# A nanobody against a RidA family protein

The target was a RidA family protein from Alphaproteobacteria.

Target sequence: MPDGSQNPISTAIRAGDFGFISGLMPKDDDGQLVTGDITHQTEAVMKRLQATGERAGCRMEDVVKCTVWLTHPEDFAEFNRIYASYFSEPLPARSAVRADLLLPGVRVEIEATCHKPRSRVYPNTHG

Starting nanobody, numbered sequentially like the target: QVQLVESGGGLVQAGGSLRLSCAASGRTLSDYIFGWFRQAPGKERESVAAIDWSTGTTHYADSVKGRFTISRDNSKNTVYLQMNSLKPEDTAVYYCAAPDRGSGSESSRMLYWGQGTQVTVSS

This is the structural model for those sequences.
Amino acid sequence: MPDGSQNPISTAIRAGDFGFISGLMPKDDDGQLVTGDITHQTEAVMKRLQATGERAGCRMEDVVKCTVWLTHPEDFAEFNRIYASYFSEPLPARSAVRADLLLPGVRVEIEATCHKPRSRVYPNTHG
Amino acid sequence: QVQLVESGGGLVQAGGSLRLSCAASGRTLSDYIFGWFRQAPGKERESVAAIDWSTGTTHYADSVKGRFTISRDNSKNTVYLQMNSLKPEDTAVYYCAAPDRGSGSESSRMLYWGQGTQVTVSS
């Protein structure tokens, strides 16, 4: 069952070698909104991005583009610090914009695109 | 498109109560989430309460939990914000907002707004 969504969209979908992840709000493992400060919300939303990507066959290293909506521009530095810790070089391309977000207390939303061709095998090496 | 008209603002003493109304028209409302935002002078607009019209699920900012109640009346196509135990820091223009139906995310960034109603809480 959709969890109250009214839009006819998928949380994630693949098209060929690309995965597309819908905008994610910061939610915990029980699906509840995380509405603390930007530190807590960014940790929650980045974990969701990672988990959602994995269900679509993508790891964080496969993410090539993100779009970020922030309700408070002053959060950008702390958001960036945590966001960057989830990626290695090369980092995804990104747009970040200020926006009103409807649900009270939510400070961040992020969407992503990943690229994972079938021919690329994840390294699983033993030392 | 949905059209939104707020009413019920005014001047009230601290500790008092007000009930704001947001009359919605234009399209069937059952698929919308409605929210109340407020903007105090010199501050960013902030979301204070939201209600999913179809399920009745509500959300509140921490600063208003236990004091504000959002509700709906399907027969009048109206969303209400009952504001109790008002404080001077609740002074703001209050806006009703709703996304366009069919926006592409778990939260919508394509919001339609009313013109706002002033709430002033004196100490």
């Amino acid at each position: 069952m959709p969890d109250g969504s009214q839009n006819p969209i998928s949380t994630a979908i693949r098209a060929g070698d690309f995965g597309f992840i819908s905008g994610l709000m910061p939610k915990d493992d029980d699906g509840q909104l995380v509405t603390g400060d930007i530190t807590h919300q960014t940790e929650a939303v980045m974990k969701r991005l990672q988990a959602t990507g994995e269900r679509a066959g993508c790891r964080m290293e496969d993410v090539v583009k993100c779009t970020v909506w922030l309700t408070h521009p002053e959060d950008f530095a702390e958001f960036n610090r945590i966001y960057a810790s989830y990626f290695s070089e090369p980092l995804p391309a990104r747009s970040a914009v200020r926006a009103d977000l409807l649900l009270p207390g939510v400070r961040v939303e992020i969407e992503a695109t990943c690229h994972k061709p079938r021919s690329r095998v994840y390294p699983n090496t033993h030392g | 498109q949905v059209q939104l008209v707020e009413s019920g603002g005014g001047l009230v003493q601290a500790g008092g109560s007000l009930r704001l109304s947001c009359a919605a028209s234009g399209r069937t409302l059952s698929d919308y989430i409605f929210g109340w935002f407020r903007q105090a002078p010199g501050k960013e607009r902030e979301s204070v309460a939201a209600i999913d019209w179809s399920t009745g699920t509500t959300h509140y900012a921490d600063s208003v939990k236990g004091r504000f109640t959002i509700s709906r009346d399907n027969s009048k196509n109206t969303v209400y914000l009952q504001m109790n135990s008002l404080k001077p820091e609740d002074t703001a223009v209050y806006y009703c907002a709703a996304p366009d139906r069919g926006s592409g995310s778990e939260s919508s960034r394509m919001l339609y707004w009313g013109q706002g109603t002033q709430v002033t809480v004196s100490s």

All structures and binding effects described here were predicted by computation rather than measured.

## CDR3 near the target's Glu109

The first mutant combined Gly102 to Asn, Ser105 to Asn and Leu111 to Ile in CDR3, and its complex was predicted to be less stable than that of the starting design, which remained the template. Binder Ser105 had hydrogen-bonded to target Glu109, whereas Asn only grazed Asn7, Ile9 and Thr11. Binder position 102 made no lasting contact in either form. Ile111 settled against target Asp100, but binder Arg109 left target Leu101. The loss could not be assigned to one mutation.

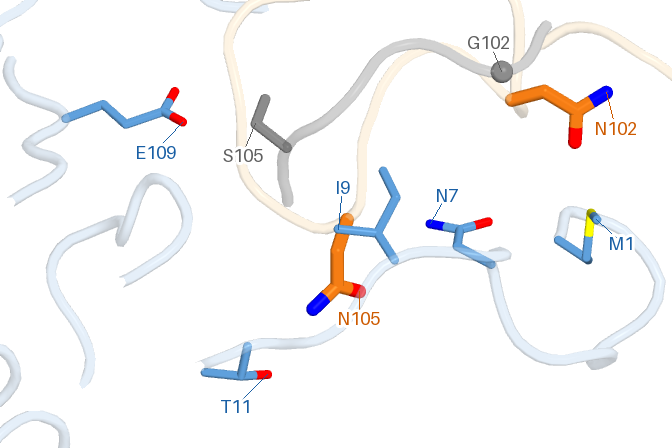
Ser105 to Asn and Gly102 to Asn near target Asn7, Ile9, Thr11 and Glu109, with old side chains gray, new ones orange and target residues blue. These views use one predicted model apiece and draw its polar contacts as dashes; the discussion ignores those that don't recur across predictions.

Asp31 to Leu in CDR1, with Ser103 to His and Ser105 to Asn in CDR3, gave predicted binding indistinguishable from the template's. Leu31 brushed target Pro2, and position 103 stayed out of steady contact. Asn105 again gave up the hydrogen bond to target Glu109, while binder Arg109 drew closer to that glutamate. Losing this bond therefore did not always carry a cost. The template was kept.

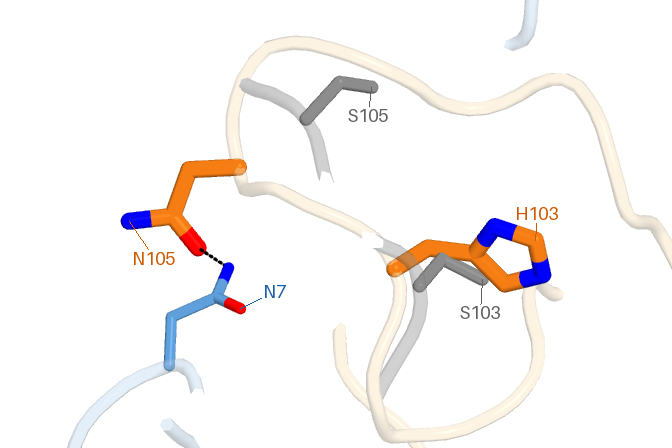
Ser105 to Asn and Ser103 to His near target Asn7, with the old binder laid onto the new pose.

## The target's Leu102 loop and Ser22 strand

A mutant with Ala50 to Glu and Ser54 to Ala in CDR2, plus Ser103 to Thr in CDR3, was predicted to engage the target far less strongly than the template and was dropped. It could not be placed reliably, so its contacts were unknown. Neither serine had touched the target steadily, but Ala50 had rested against target Pro104. A larger, charged side chain beside that nonpolar ring was a plausible but untested cause.

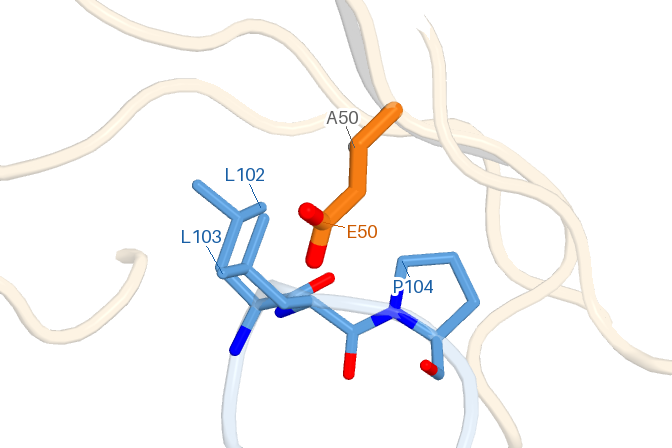
Ala50 to Glu near target Leu102, Leu103 and Pro104, with the mutant laid onto the earlier design's pose.

As a result of Pro99 to Val, at the start of CDR3, predicted affinity was gained, and this mutant became the template. Both side chains lay against target Leu102, a good partner for nonpolar groups. Elsewhere, the backbone of binder Arg101 gained a hydrogen bond to target Asn7, and Leu111 closed onto target Asp100. Binder Ser105 and Ser107 lost their side-chain bonds to target Glu109, and Ser107 left target Met25. Since proline restricts the backbone, its removal may have let the loop settle differently.

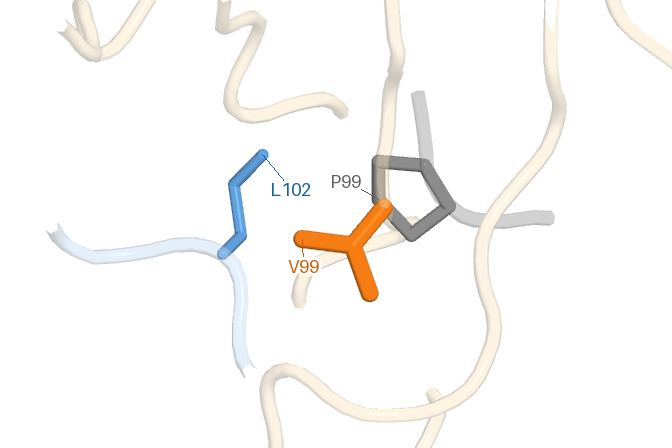
Pro99 to Val beside target Leu102.

With Ile33 to Leu in CDR1, and Ser105 to Asn and Glu106 to Pro in CDR3, the complex was expected to be less stable, so the template stood. Leu33 preserved the contact with target Leu102, but Asn105 lost the serine's hydrogen bonds to target Ser22. Binder Glu106 had lain against target Leu24 and Met25, hydrogen-bonded to the Met25 backbone and formed salt bridges with Lys27 and Arg48. Proline, uncharged and without a polar side chain, kept none of this, making it the leading suspect.

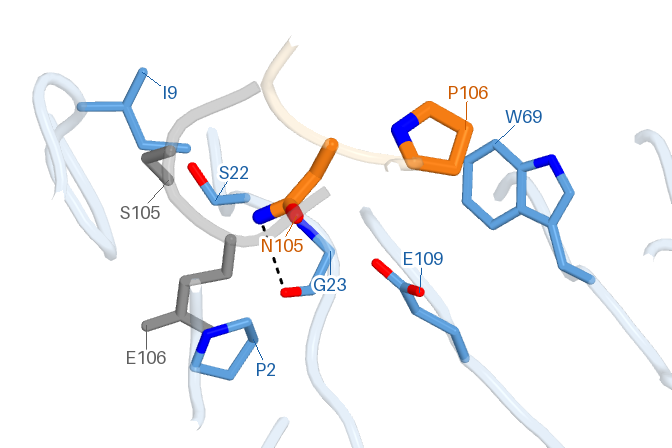
Ser105 to Asn and Glu106 to Pro near target Ile9, Ser22, Gly23 and Glu109, with the old binder laid onto the new pose.

When the CDR3 mutant Gly104 to Ser was set against the template, predicted binding was about equal. Both residues only skimmed target Ile9 and Ser22, so the hydroxyl found no firm partner. Binder Arg101 lost its bond to target Asn7 without evident cost. Gly104 was retained.

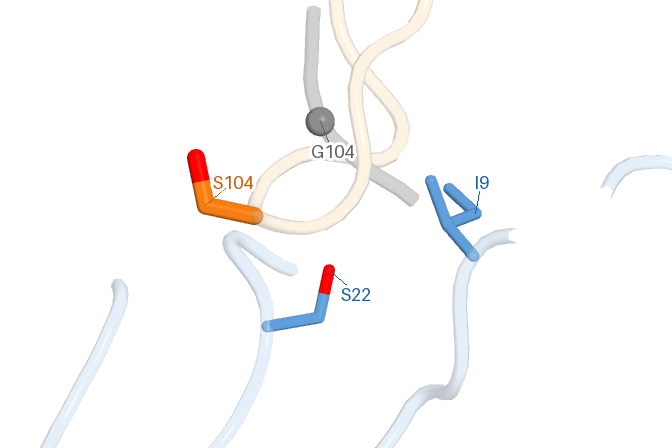
Gly104 to Ser near target Ile9 and Ser22.

The CDR2 mutant His59 to Leu engaged the target about as strongly as the template in the model and was not adopted. Leucine kept the histidine's contacts with target Leu103 and Pro104 but lost target Leu33, while framework Glu44 reached target Pro73. This nonpolar patch apparently accepted either a ring or an aliphatic chain.

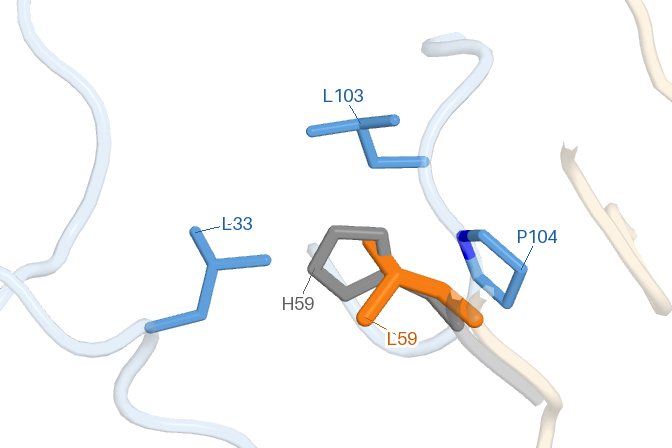
His59 to Leu beside target Leu33, Leu103 and Pro104.

Phe34 to Ile and Gly35 to Pro in CDR1, together with the reversion Val99 to Pro, lowered predicted affinity and were discarded. Ile34 lost a faint contact with target Leu102. Both prolines lay against that leucine, but framework Phe37 no longer did. The Arg101 and Leu111 contacts that had arrived with Val99 vanished, although new hydrogen bonds formed to target Arg98 and Ser22. The result agreed with the earlier preference for valine over proline, though the CDR1 mutations may have contributed.

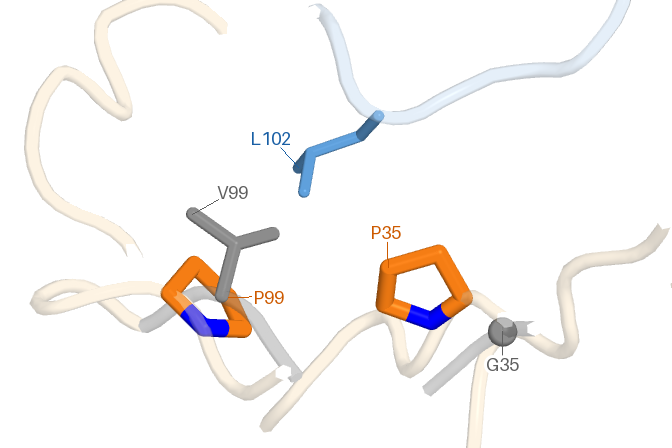
Val99 to Pro and Gly35 to Pro beside target Leu102.

## CDR3 along the target's Met25 and Asp100

With Arg101 to Lys, Glu106 to His and Leu111 to Phe in CDR3, the complex was predicted to be about as stable as before, and the template stayed. Lys101 only grazed target Asn7. His106 lost the salt bridges but remained against target Met25 and made backbone hydrogen bonds to Leu102 and Glu109. Phe111 covered target Leu101 as well as Asp100 and Leu102. The pose shifted, breaking the salt bridge from framework Glu44 to target Arg98 and parting framework Trp113 from target Asp100. New contacts may have offset those lost.

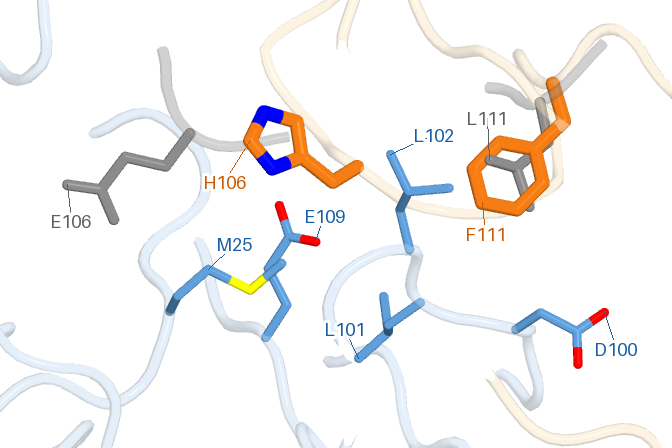
Glu106 to His and Leu111 to Phe near target Met25, Asp100, Leu102 and Glu109, with the old binder laid onto the new pose.

Arg101 to Leu, Glu106 to Asp and Leu111 to Ala gave predicted binding far inferior to the template's and were not carried forward. Leu101 lost target Asn7, and Ala111 reached neither target Asp100 nor Leu102. The shorter Asp106 kept its salt bridges to target Lys27 and Arg48 but lost Leu24 and the hydrogen bond to the Met25 backbone. Preserving the charge was thus not enough, and reduced packing at binder positions 106 and 111 may have mattered.

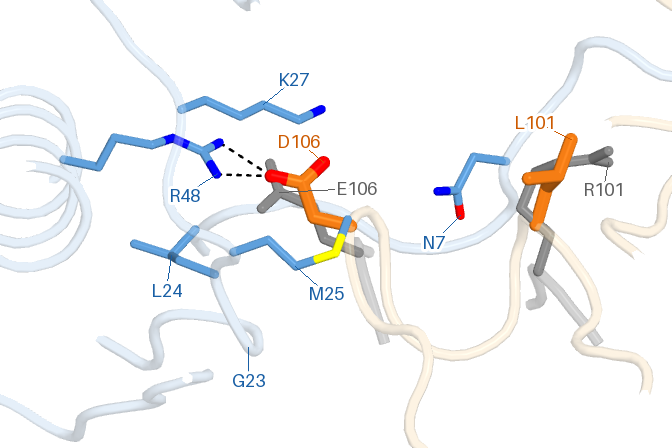
Glu106 to Asp and Arg101 to Leu near target Asn7, Leu24, Met25, Lys27 and Arg48.

The CDR3 mutant Ser108 to Ala was modelled as engaging the target as strongly as the template, which was retained. Both residues nestled against target Leu102 and shared a backbone-to-backbone hydrogen bond with it, so the hydroxyl appeared dispensable.

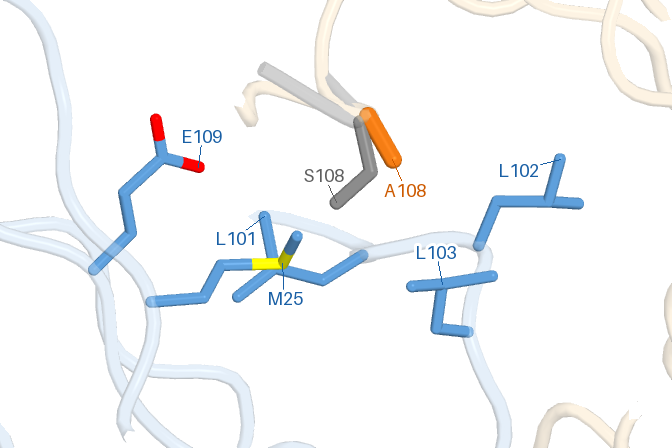
Ser108 to Ala near target Leu101, Leu102 and Leu103.

As a result of Arg101 to Thr alone, predicted affinity was neither gained nor lost, and the arginine stayed. Threonine gave up both the packing and the backbone bond with target Asn7. This suggested that the same loss did not explain the large drop in the mutant carrying Leu101.

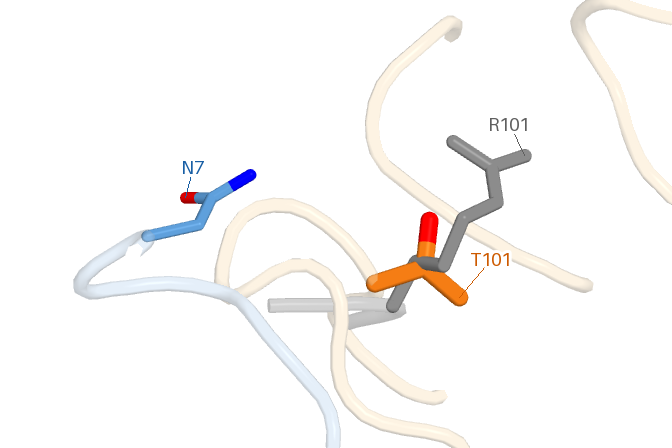
Arg101 to Thr near target Asn7.

Once CDR3 acquired Gly102 to Phe, Ser108 to Gly and Met110 to Ala, the complex was predicted to be more stable, and this mutant became the template. Binder Phe102 lay against target Pro8, a favorable pairing of rings, where glycine had only skimmed Asn7 and Ile9. Gly108 lost its packing with target Leu102 but kept the backbone bond. Ala110 formed a backbone-to-backbone hydrogen bond with target Asp100, whereas methionine had made no steady contact.

Binder Gly104 and Ser105 also gained hydrogen bonds to target Gly23 and Glu109, respectively, while binder Ala50, Arg101 and Leu111 lost contacts. Smaller side chains may have let the backbones approach, but no single mutation could be credited.

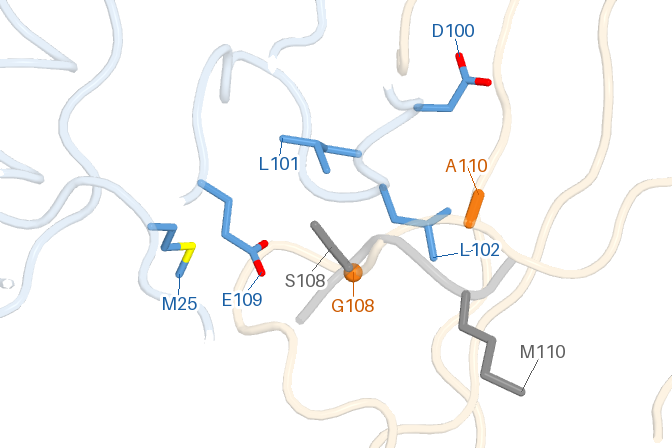
Ser108 to Gly and Met110 to Ala near target Asp100, Leu101 and Leu102.

## CDR3 and the target's N-terminal segment

A mutant with His59 to Leu, Phe102 to Tyr and Ser105 to Tyr matched the template in predicted binding and did not replace it. Leu59 still met target Leu103 and Pro104, and Tyr102 still met Pro8. The bulky Tyr105 exchanged the bond to target Glu109 for contacts with Asn7, Ile9, Ser10 and Thr11. Binder Glu106 regained target Lys27, but neighboring contacts with target Gly23, Leu24 and Met25 were lost, suggesting an even trade.

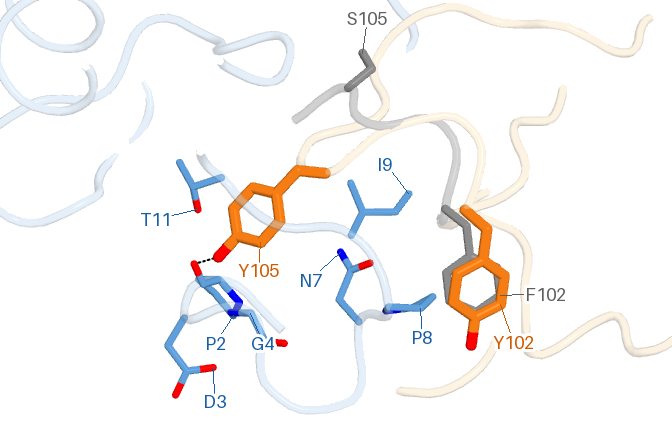
Ser105 to Tyr and Phe102 to Tyr near target Asn7, Pro8, Ile9 and Thr11, with the old binder laid onto the new pose.

The Val99 to Ala mutant was predicted to engage the target about as strongly as the template, so valine remained. Alanine hardly reached target Leu102, and binder Ser107 left target Val106. The earlier gain at position 99 may therefore have owed more to removing proline than to valine's bulk.

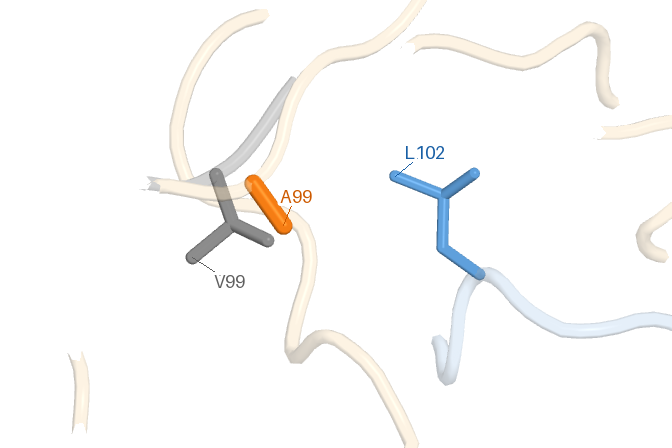
Val99 to Ala beside target Leu102.

Ile33 to Leu in CDR1, Thr55 to Ser in CDR2 and Phe102 to Arg left predicted affinity about level, and the template unchanged. Leu33 again held target Leu102. Ser55 newly brushed target Asp3, but binder Asp52 also approached that like charge. Arg102 lay against target Pro8, presumably through its long aliphatic stem, so an aromatic ring did not seem essential.

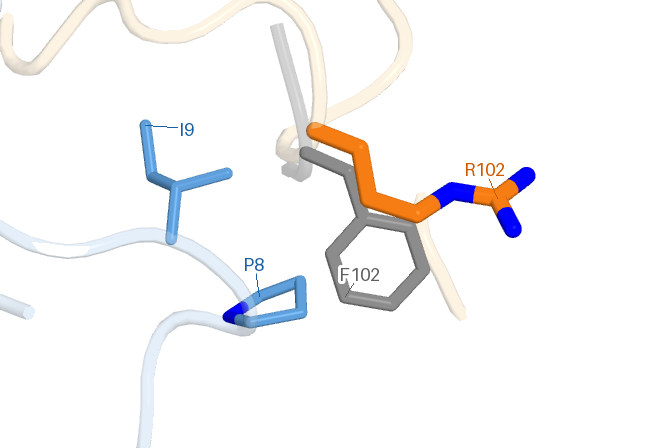
Phe102 to Arg near target Pro8 and Ile9.

With Ser105 to Lys, Ser107 to Trp and the reversion Ala110 to Met in CDR3, the complex was expected to be about as stable as before, and the template was kept. Lys105 left target Glu109 for Ile9, Ser10 and Ser22, hydrogen-bonding to the Ile9 backbone. Ser107 had hydrogen-bonded to target Leu102, Leu103 and Glu109, whereas tryptophan simply rested on the leucines. The backbone bonds of binder positions 104, 108 and 110 also disappeared, while Ala50 regained target Pro104. The contacts did not clearly explain why these losses cost so little.

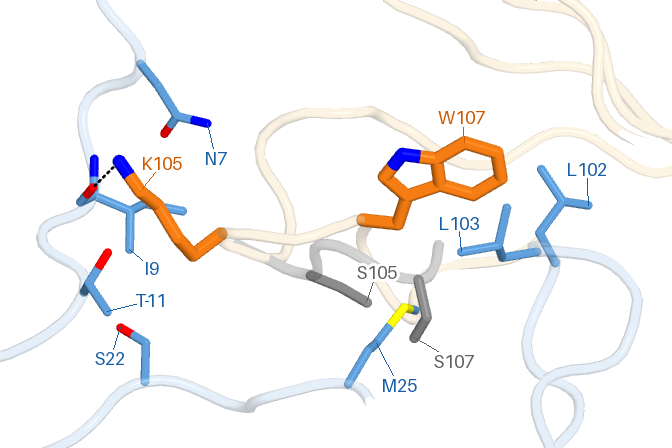
Ser107 to Trp and Ser105 to Lys near target Ile9, Ser22, Leu102 and Leu103, with the old binder laid onto the new pose.

## The whole interface

The best design carried Pro99 to Val, Gly102 to Phe, Ser108 to Gly and Met110 to Ala. Its predicted binding was far better than the starting design's, though its modelled interface was only moderately certain.

Final sequence: QVQLVESGGGLVQAGGSLRLSCAASGRTLSDYIFGWFRQAPGKERESVAAIDWSTGTTHYADSVKGRFTISRDNSKNTVYLQMNSLKPEDTAVYYCAAVDRFSGSESGRALYWGQGTQVTVSS

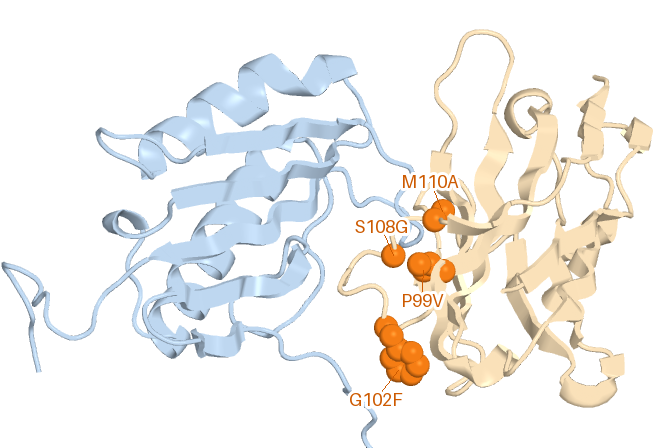
The final complex, with the target pale blue, the binder pale orange and side chains that differ from the start as orange spheres.

The predictions favored nonpolar cover for the target's Leu101 to Pro104 loop, supplied by binder Ile33, Phe37, Val99 and either His or Leu at 59. The framework added salt bridges from Glu44 to target Arg98 and from Arg45 to target Asp100. Ser47 hydrogen-bonded to the target's Leu102 backbone, and Trp113 rested against its Asp100. These framework residues were never varied, nor was binder Arg109, which met target Trp69 and Leu101 and paired with target Glu109.

Within CDR3, the favored design combined a large side chain at 102 against target Pro8, glutamate at 106 reaching target Met25 and Arg48, and small residues at 107, 108 and 110 that bonded backbone to backbone with the target. Binder positions 101 and 105 accepted varied side chains.

The predictions argued against proline at binder position 99. They also cautioned against Glu at 50, Pro at 35, Pro or Asp at 106 and Ala at 111, although each of these was seen only alongside other mutations.